The target was toxin ParE from the PVC group.

Target sequence: MSPQLSAEVRLTQRALADLREILDYSTQEWGERTAQGYLDDLEAGLVRIAVQPESLATFPGLADHMRFYRVNKHLLICDVEPTSVVVLTVIHASRDIPNRLAELAPLLARKVESLHRNLRGRE

Starting antibody Fv, numbered sequentially along each chain: VH: QVQLVQSGAEVKKPGASVKVSCKGSGYTFIRNDMHWVRQAPGQRLEWIGEIFIGDNYTRYNQKFKGRVTLTVDISASTAYMELSSLRSEDTAVYYCARSKGYQDEMDIWGQGTLVTVSS VL: DVVMTQSPLSLPVTPGEPASISCRSSQSDPQKAPLVTLNWYLQKPGQSPQLLIYGASKRASGVPDRFSGSGSGTDFTLKISRVEAEDVGVYYCMQDGLDTNTFGQGTKVEIK

Predicted structure:
Amino acid sequence: MSPQLSAEVRLTQRALADLREILDYSTQEWGERTAQGYLDDLEAGLVRIAVQPESLATFPGLADHMRFYRVNKHLLICDVEPTSVVVLTVIHASRDIPNRLAELAPLLARKVESLHRNLRGRE
Amino acid sequence: QVQLVQSGAEVKKPGASVKVSCKGSGYTFIRNDMHWVRQAPGQRLEWIGEIFIGDNYTRYNQKFKGRVTLTVDISASTAYMELSSLRSEDTAVYYCARSKGYQDEMDIWGQGTLVTVSS
Amino acid sequence: DVVMTQSPLSLPVTPGEPASISCRSSQSDPQKAPLVTLNWYLQKPGQSPQLLIYGASKRASGVPDRFSGSGSGTDFTLKISRVEAEDVGVYYCMQDGLDTNTFGQGTKVEIK
Repeated sequence: MSPQLSAEVRLTQRALADLREILDYSTQEWGERTAQGYLDDLEAGLVRIAVQPESLATFPGLADHMRFYRVNKHLLICDVEPTSVVVLTVIHASRDIPNRLAELAPLLARKVESLHRNLRGRE
Repeated sequence: QVQLVQSGAEVKKPGASVKVSCKGSGYTFIRNDMHWVRQAPGQRLEWIGEIFIGDNYTRYNQKFKGRVTLTVDISASTAYMELSSLRSEDTAVYYCARSKGYQDEMDIWGQGTLVTVSS
Repeated sequence: DVVMTQSPLSLPVTPGEPASISCRSSQSDPQKAPLVTLNWYLQKPGQSPQLLIYGASKRASGVPDRFSGSGSGTDFTLKISRVEAEDVGVYYCMQDGLDTNTFGQGTKVEIK
């Protein structure tokens, strides 16, 4: 049996901050059980992203390497490369997603370019 | 305790409008969201739409878009559903249902409001 | 337009026996499938619906462990390991798909 290949999954500082805000807010408003449930869903999602990054959702108008994963009412916005996945940010899915993504696209493109430069430079 | 209390039964003629209210208590109203669901006699549940209260953003089942309006009065902790151009097929029990602002499931439901449309 | 198809539509059971309800989504687009989730609701006779299962497999607060949900993609199952008299009612699956939500037809569970 061949060794199983998984993508390396990392989160940007922006995505980590987004998740901290979500978890802190969930704890404050609905209690630790609800927030722990969200964290469990997130952890399961990160495992799925690592195992099958090519199966993540796409969205029209964004670059082909951009993918999405839903956790409850949030979307993890991912930059997917052959051996790595970076969670760039986490946004609330209840908002006007097409307009929100159009606003973010320039920032996401610059962030992806910066990450790719950093990966090449760090060899 | 968390609960949703809806306004009373309504009888309307075809072509009229109805506005059903749903008052939330026992939780922070603006931090949560509200769905509306109806059920005609003997029929399945039917999702009408959702208002994201903190964002003042709505999404509607396309079947109802143009006839339904979801609004809130935050100071009264009350959500409203207005359905216009009523027809006999709109006779149903109308439910409000809350979801937590970061969760998608409808965990608390109102008691239902019967709206009868008769010619 | 998404259609949620439940099977069976009527399910007579004997108390103490298991029950199984299937729910199938017409949403087959693999690009949209990761953006949807599935919930189960129970409507007991004369009552408002109540949440039973969310995220396909998680029990809502206060729901007995005889209820379990499973499935992914387009095929989902609700199981009751030992039906009790209080479990009678109509069971609905619902797909939550970011832009719209769609209920199945319902499965009426009754004691025979």

The structures and binding effects described here, however plausible, were computed and not measured.

## Trial 1: heavy-chain Arg31

Tyrosine in place of heavy-chain Arg31 produced a large predicted loss, so the starting design remained the incumbent, the best design so far. The arginine had lain against the target's helical residues Tyr25 and Glu29, forming a hydrogen bond with the first and a salt bridge with the second. The variant could not be placed reliably on the target. A rigid, neutral ring was probably a poor substitute for a flexible cation beside the glutamate.

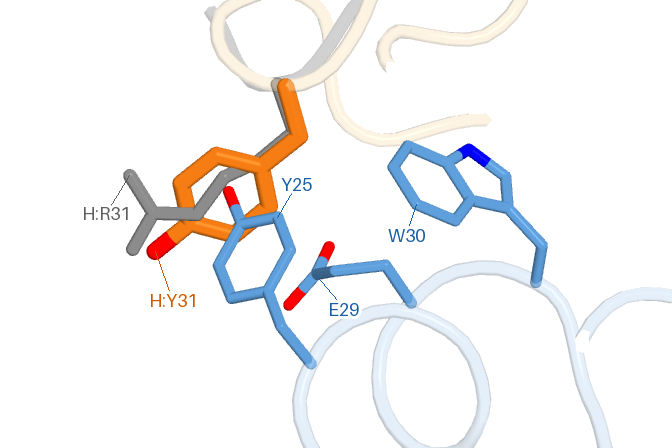
Tyrosine (orange) in place of heavy-chain Arg31 (gray), overlaid on the earlier pose, with target Tyr25, Glu29 and Trp30 (blue). The close-ups each come from a single predicted structure, whose polar contacts are dashed; a bond that most other predictions lack is treated as absent in the text.

## Trial 2: heavy-chain Asp104

With threonine in place of heavy-chain Asp104, the design ranked better and became the incumbent. This CDR-H3 position gave up a salt bridge to target Arg70 and contact with Lys73, resting against the target's Asn72 instead. Burying a carboxylate means stripping away its water, and the salt bridge may not have repaid that cost.

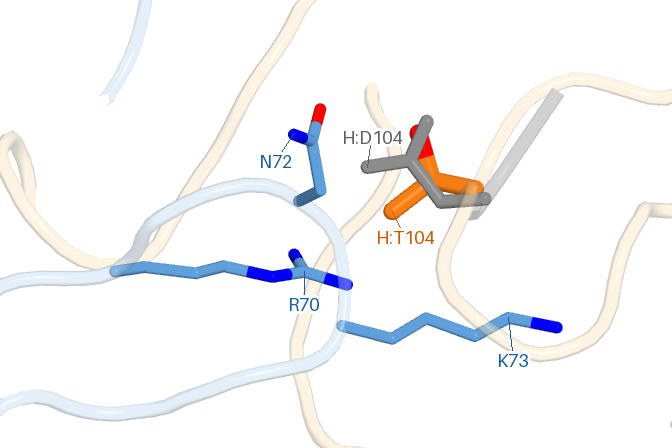
Threonine in place of heavy-chain Asp104, with target Arg70, Asn72 and Lys73.

## Trial 3: light-chain Leu35

Isoleucine in place of light-chain Leu35 was predicted to impair binding and was dropped. The leucine had touched target Ala57 while its backbone hydrogen-bonded to Arg70; isoleucine kept neither interaction and packed against the target's Tyr69 and Arg70. Neighboring light-chain Pro34 also lost contacts, although CDR-L3 gained some. Branching close to the backbone may have disturbed how CDR-L1 lay on the target.

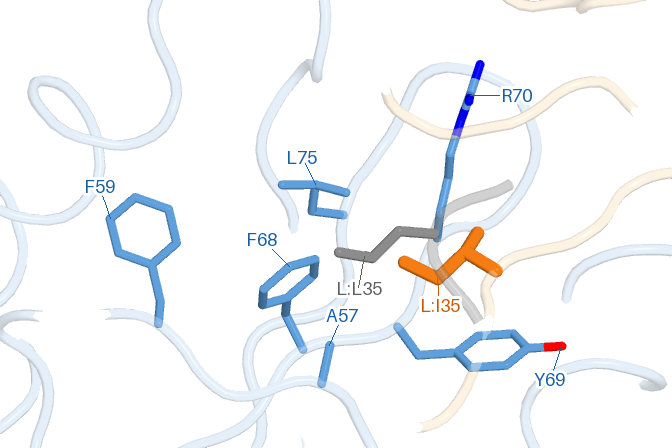
Isoleucine in place of light-chain Leu35, with target Ala57, Phe59, Phe68, Tyr69, Arg70 and Leu75.

## Trial 4: light-chain Asp96

Phenylalanine in place of light-chain Asp96 ranked far worse than the incumbent. From CDR-L3, the aspartate had held target Arg70 through both a salt bridge and a backbone hydrogen bond. No dependable model of the variant complex emerged, but exchanging the arginine's remaining acidic partner for a bulky hydrophobic ring was a likely cause.

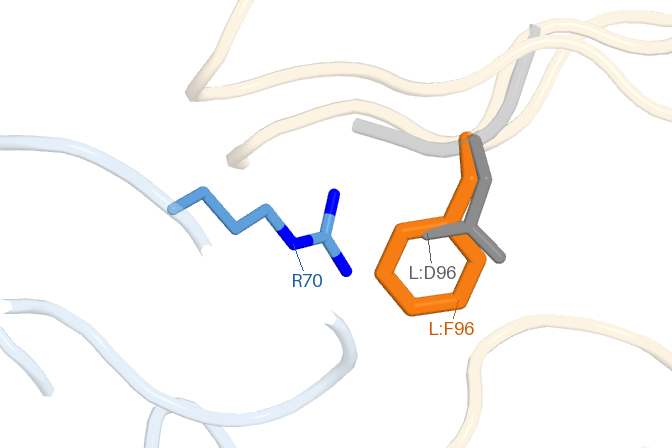
Phenylalanine in place of light-chain Asp96, overlaid on the earlier pose, with target Arg70.

## Trial 5: heavy-chain Lys100

Asparagine in place of heavy-chain Lys100 was expected to hurt considerably and was discarded. Both residues touched target Trp30, but a hydrogen bond to the target's Thr34 gave way to a backbone bond to its Lys73. Heavy-chain Gln103 also lost its packing against that threonine. The shorter side chain may have loosened the hold of CDR-H3 on this helical surface, beyond what new light-chain contacts could offset.

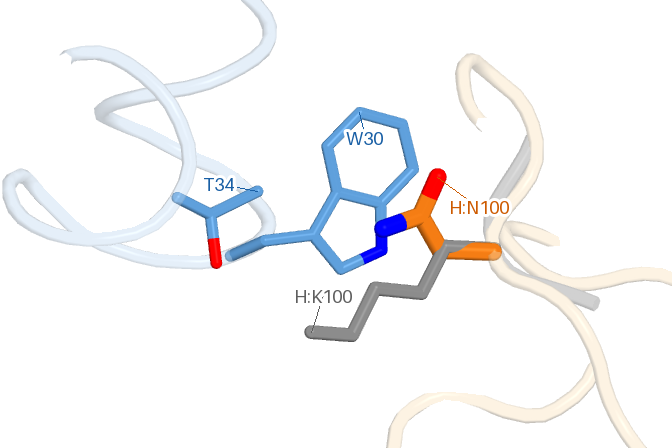
Asparagine in place of heavy-chain Lys100, with target Trp30 and Thr34.

## Trial 6: heavy-chain Asp33

Tyrosine in place of heavy-chain Asp33, in CDR-H1, brought a large predicted loss, and the incumbent stood. The ring lay against target Lys73 and hydrogen-bonded to His92, but the salt bridge to the lysine was gone. Heavy-chain Phe52 lost its contacts with target Lys73 and Ser94, and heavy-chain Arg59 ended up near the lysine's like charge. Lost charge pairing and crowding of the neighbors could both have contributed.

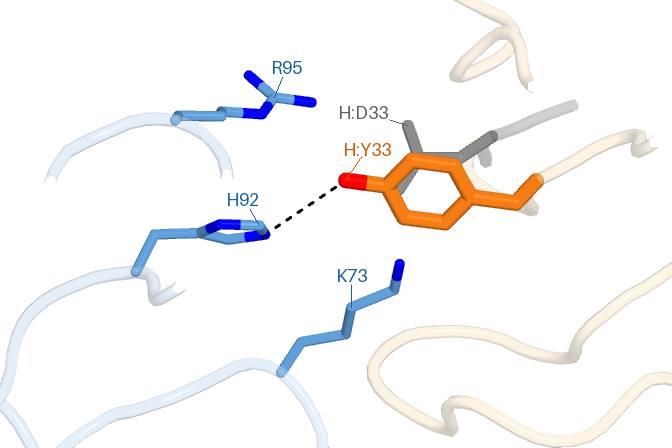
Tyrosine in place of heavy-chain Asp33, with target Lys73, His92 and Arg95.

## Trial 7: heavy-chain Gly101

Histidine in place of heavy-chain Gly101 was predicted to improve binding and joined Thr104 in the incumbent. Glycine had offered only a backbone hydrogen bond to target His92. Histidine preserved it, added a side-chain hydrogen bond to the same residue, and settled against the target's Trp30 and His92. Heavy-chain Phe52 also reached target His92, while heavy-chain Lys100 switched from hydrogen bonding to packing at target Thr34. The ring apparently filled space that glycine had left empty.

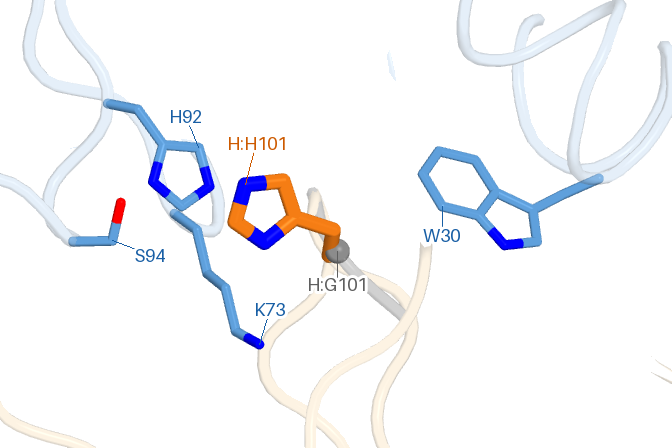
Histidine in place of heavy-chain Gly101, with target Trp30, Lys73, His92 and Ser94.

## Trial 8: light-chain Thr37

Isoleucine in place of light-chain Thr37 gave a predicted gain and was carried forward. Threonine had made no consistent contact from this CDR-L1 position, whereas isoleucine reached target Arg70 and Asn72. Smaller adjustments included a new contact between light-chain Gln31 and target Thr58. Both side chains branch near the backbone, so isoleucine plausibly added nonpolar surface without upsetting the loop.

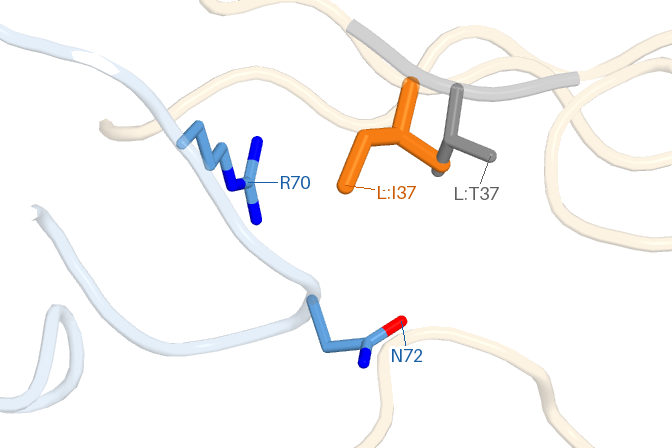
Isoleucine in place of light-chain Thr37, with target Arg70 and Asn72.

## Trial 9: light-chain Lys58

Serine in place of light-chain Lys58 was predicted to be harmless but offered no gain, so it was not kept. The CDR-L2 lysine had formed a salt bridge with target Asp41 and a hydrogen bond to the backbone of Gly37, while serine only grazed the aspartate. Those polar contacts seemed to contribute little, perhaps because water could replace them.

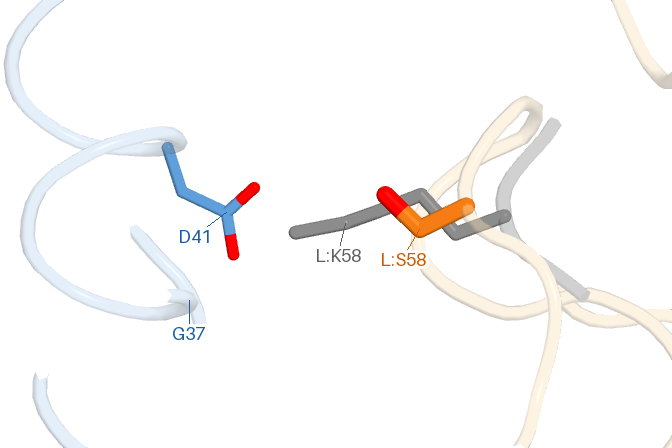
Serine in place of light-chain Lys58, with target Gly37 and Asp41.

## Trial 10: light-chain Val36

Alanine in place of light-chain Val36 left the ranking about level, and valine stayed. Valine had no lasting contact with the target, and alanine merely brushed its Arg70, suggesting that this side chain mattered little to the interface. The side-chain hydrogen bond between heavy-chain His101 and target His92 disappeared without evident cost.

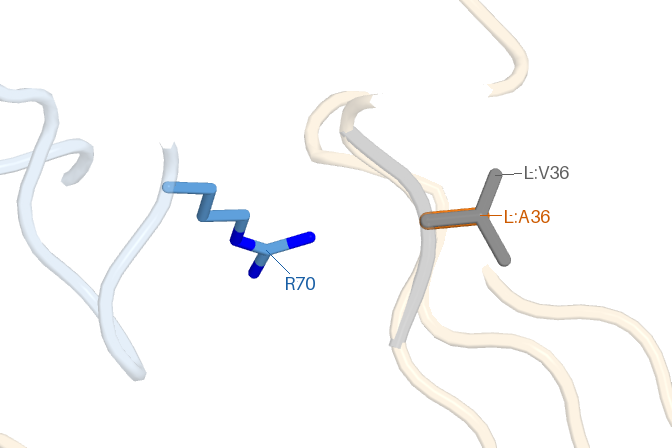
Alanine in place of light-chain Val36, with target Arg70.

## Trial 11: heavy-chain Asp55

Glutamate in place of heavy-chain Asp55 was expected neither to help nor to hurt, and the incumbent was retained. Both acids hydrogen-bonded to target Ser94 from CDR-H2. The site appeared to have room for an extra methylene group when the carboxylate was preserved.

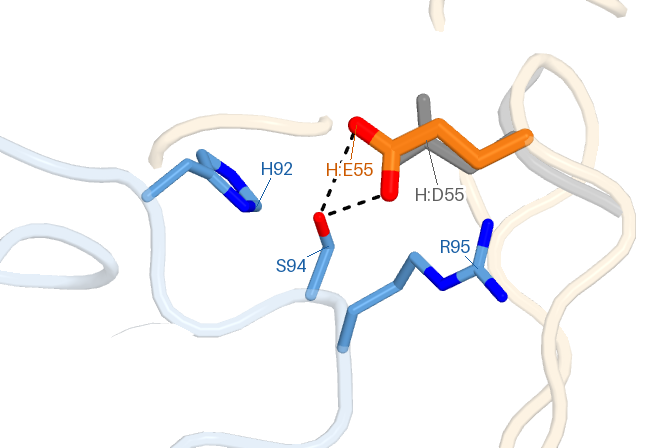
Glutamate in place of heavy-chain Asp55, with target His92, Ser94 and Arg95.

## Trial 12: heavy-chain Arg31

With lysine in place of heavy-chain Arg31, the design ranked about the same and was not adopted. Lysine still lay along target Tyr25 and Glu29, trading the salt bridge with the glutamate for a hydrogen bond to the tyrosine. Together with trial 1, this suggested that a long, flexible, positive side chain mattered more than that particular salt bridge.

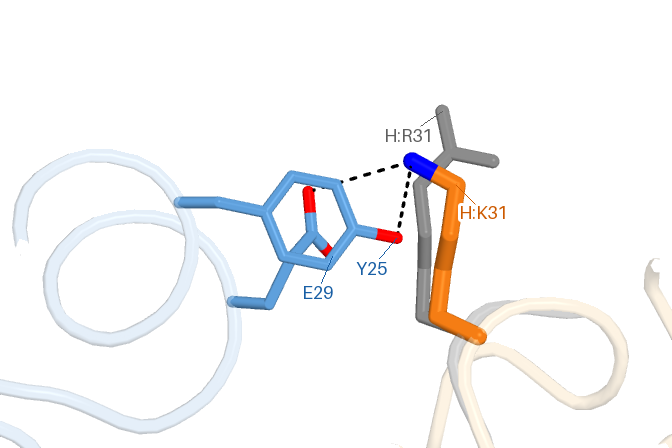
Lysine in place of heavy-chain Arg31, with target Tyr25 and Glu29.

## Trial 13: heavy-chain Gln103

Aspartate in place of heavy-chain Gln103 was predicted to be harmful and was set aside. Glutamine had only skimmed target Thr34, Tyr38, Asn72 and Lys73, and aspartate skimmed all but the threonine, so the direct contacts explained little. The penalty may have come from a charge without a firm partner, or from the contacts lost between the light chain and target Phe68 and Gly37.

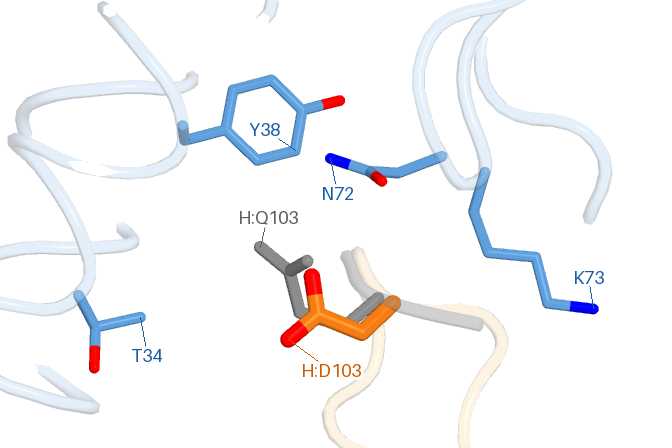
Aspartate in place of heavy-chain Gln103, with target Thr34, Tyr38, Asn72 and Lys73.

## Trial 14: heavy-chain Tyr102

Lysine in place of heavy-chain Tyr102 was predicted to impair binding severely, leaving the incumbent unchanged. The tyrosine had nestled among target Ile22, Tyr25, Trp30, His74 and His92, with a backbone-to-backbone hydrogen bond to Lys73. Lysine lost that bond and no longer reached target Ile22 or His92. Other heavy-chain residues gained polar contacts with target Lys73, but a slender, charged chain was probably ill suited to this largely aromatic pocket.

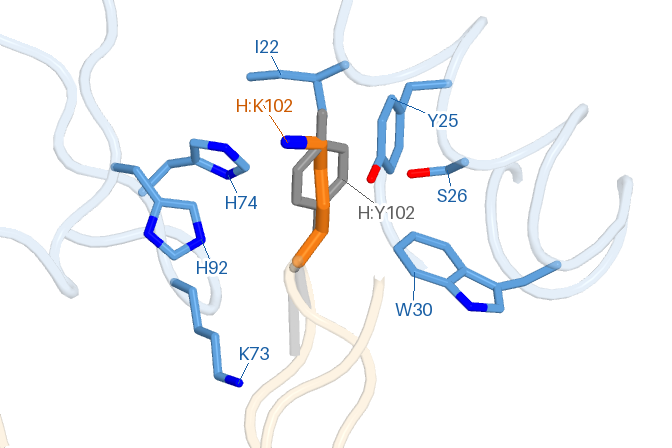
Lysine in place of heavy-chain Tyr102, with target Ile22, Tyr25, Ser26, Trp30, Lys73, His74 and His92.

## Trial 15: light-chain Leu98

Glutamate in place of light-chain Leu98 ranked far worse and was rejected. Leucine had packed against Arg70 and Leu75 on the target's strands, which glutamate scarcely touched. The binder shifted, and even the salt bridge from heavy-chain Arg31 to target Glu29 was lost. Despite the target's nearby positive charge, this position seemed to require nonpolar packing.

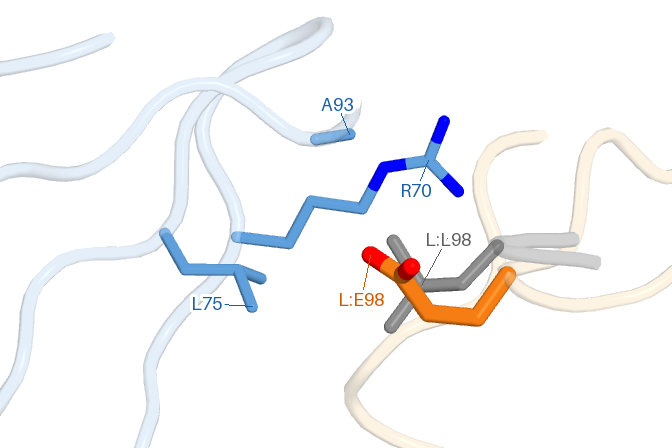
Glutamate in place of light-chain Leu98, with target Arg70, Leu75 and Ala93.

## Trial 16: heavy-chain Thr28

Asparagine in place of heavy-chain Thr28 was predicted to be neutral and was not carried forward. A glancing contact with target Glu29 became a hydrogen bond. Meanwhile, heavy-chain Tyr57 lost contact with target Asp96, and heavy-chain His101 lost its side-chain bond to target His92. These changes may have canceled out, or each may have been worth little.

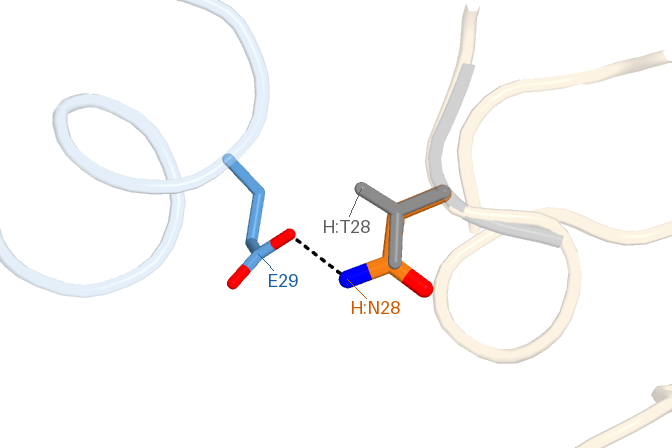
Asparagine in place of heavy-chain Thr28, with target Glu29.

## Trial 17: heavy-chain Asp55

Tyrosine in place of heavy-chain Asp55 led to a predicted loss, so aspartate remained. The hydrogen bond to target Ser94 dwindled to a marginal contact, and heavy-chain Tyr57 came away from target Asp96. Since glutamate had been tolerated, the missing carboxylate or the bulk of the ring was a likelier cause than a modest gain in length.

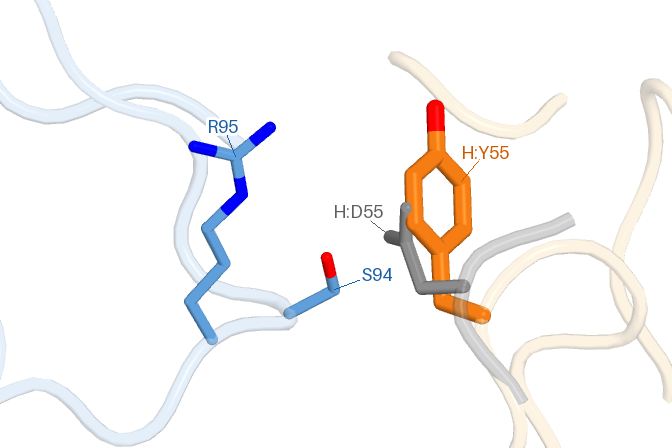
Tyrosine in place of heavy-chain Asp55, with target Ser94 and Arg95.

## The resulting design

The best design was the incumbent from trial 8, which ranked far better than the start. It carried threonine in place of heavy-chain Asp104, histidine in place of heavy-chain Gly101 and isoleucine in place of light-chain Thr37, and its interface was predicted with confidence.

Final sequence: VH: QVQLVQSGAEVKKPGASVKVSCKGSGYTFIRNDMHWVRQAPGQRLEWIGEIFIGDNYTRYNQKFKGRVTLTVDISASTAYMELSSLRSEDTAVYYCARSKHYQTEMDIWGQGTLVTVSS VL: DVVMTQSPLSLPVTPGEPASISCRSSQSDPQKAPLVILNWYLQKPGQSPQLLIYGASKRASGVPDRFSGSGSGTDFTLKISRVEAEDVGVYYCMQDGLDTNTFGQGTKVEIK

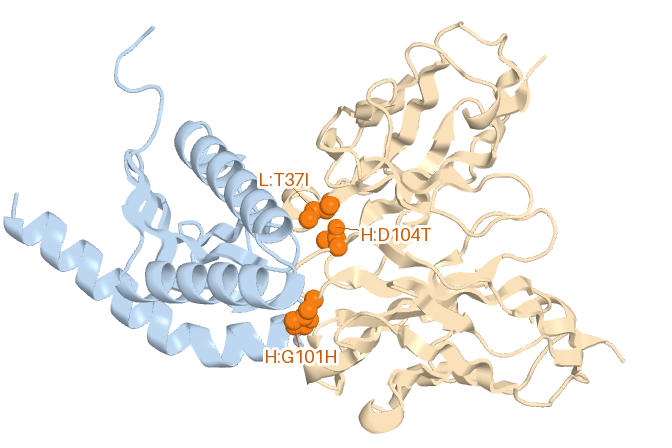
The final complex, with the target in pale blue, the binder in pale orange and the mutated side chains as orange spheres.

The predictions favored an aromatic center in CDR-H3, with heavy-chain Tyr102 and His101 against the target surface around Trp30 and His92. Beside them, they preferred the long heavy-chain Lys100 reaching target Thr34, and neutral residues over aspartate at heavy-chain positions 103 and 104. Target Arg70 was best served by an acid at light-chain position 96 and aliphatic packing from light-chain Ile37 and Leu98, with light-chain Leu35 supplying a backbone hydrogen bond. Elsewhere in the heavy chain, the models favored a flexible cation at position 31, either acid at 55, and aspartate over tyrosine at 33, although that aspartate's salt bridge was absent from the final model.

The changes predicted to hurt were bulky rings at these charged positions, charges at heavy-chain Tyr102 or Gln103 or light-chain Leu98, a shorter side chain at heavy-chain position 100, and branching near the backbone at light-chain position 35. Light-chain positions 36 and 58 and heavy-chain position 28 tolerated the substitutions tried. Overall, the predictions favored close packing by uncharged side chains over placing more acids near the target's basic residues.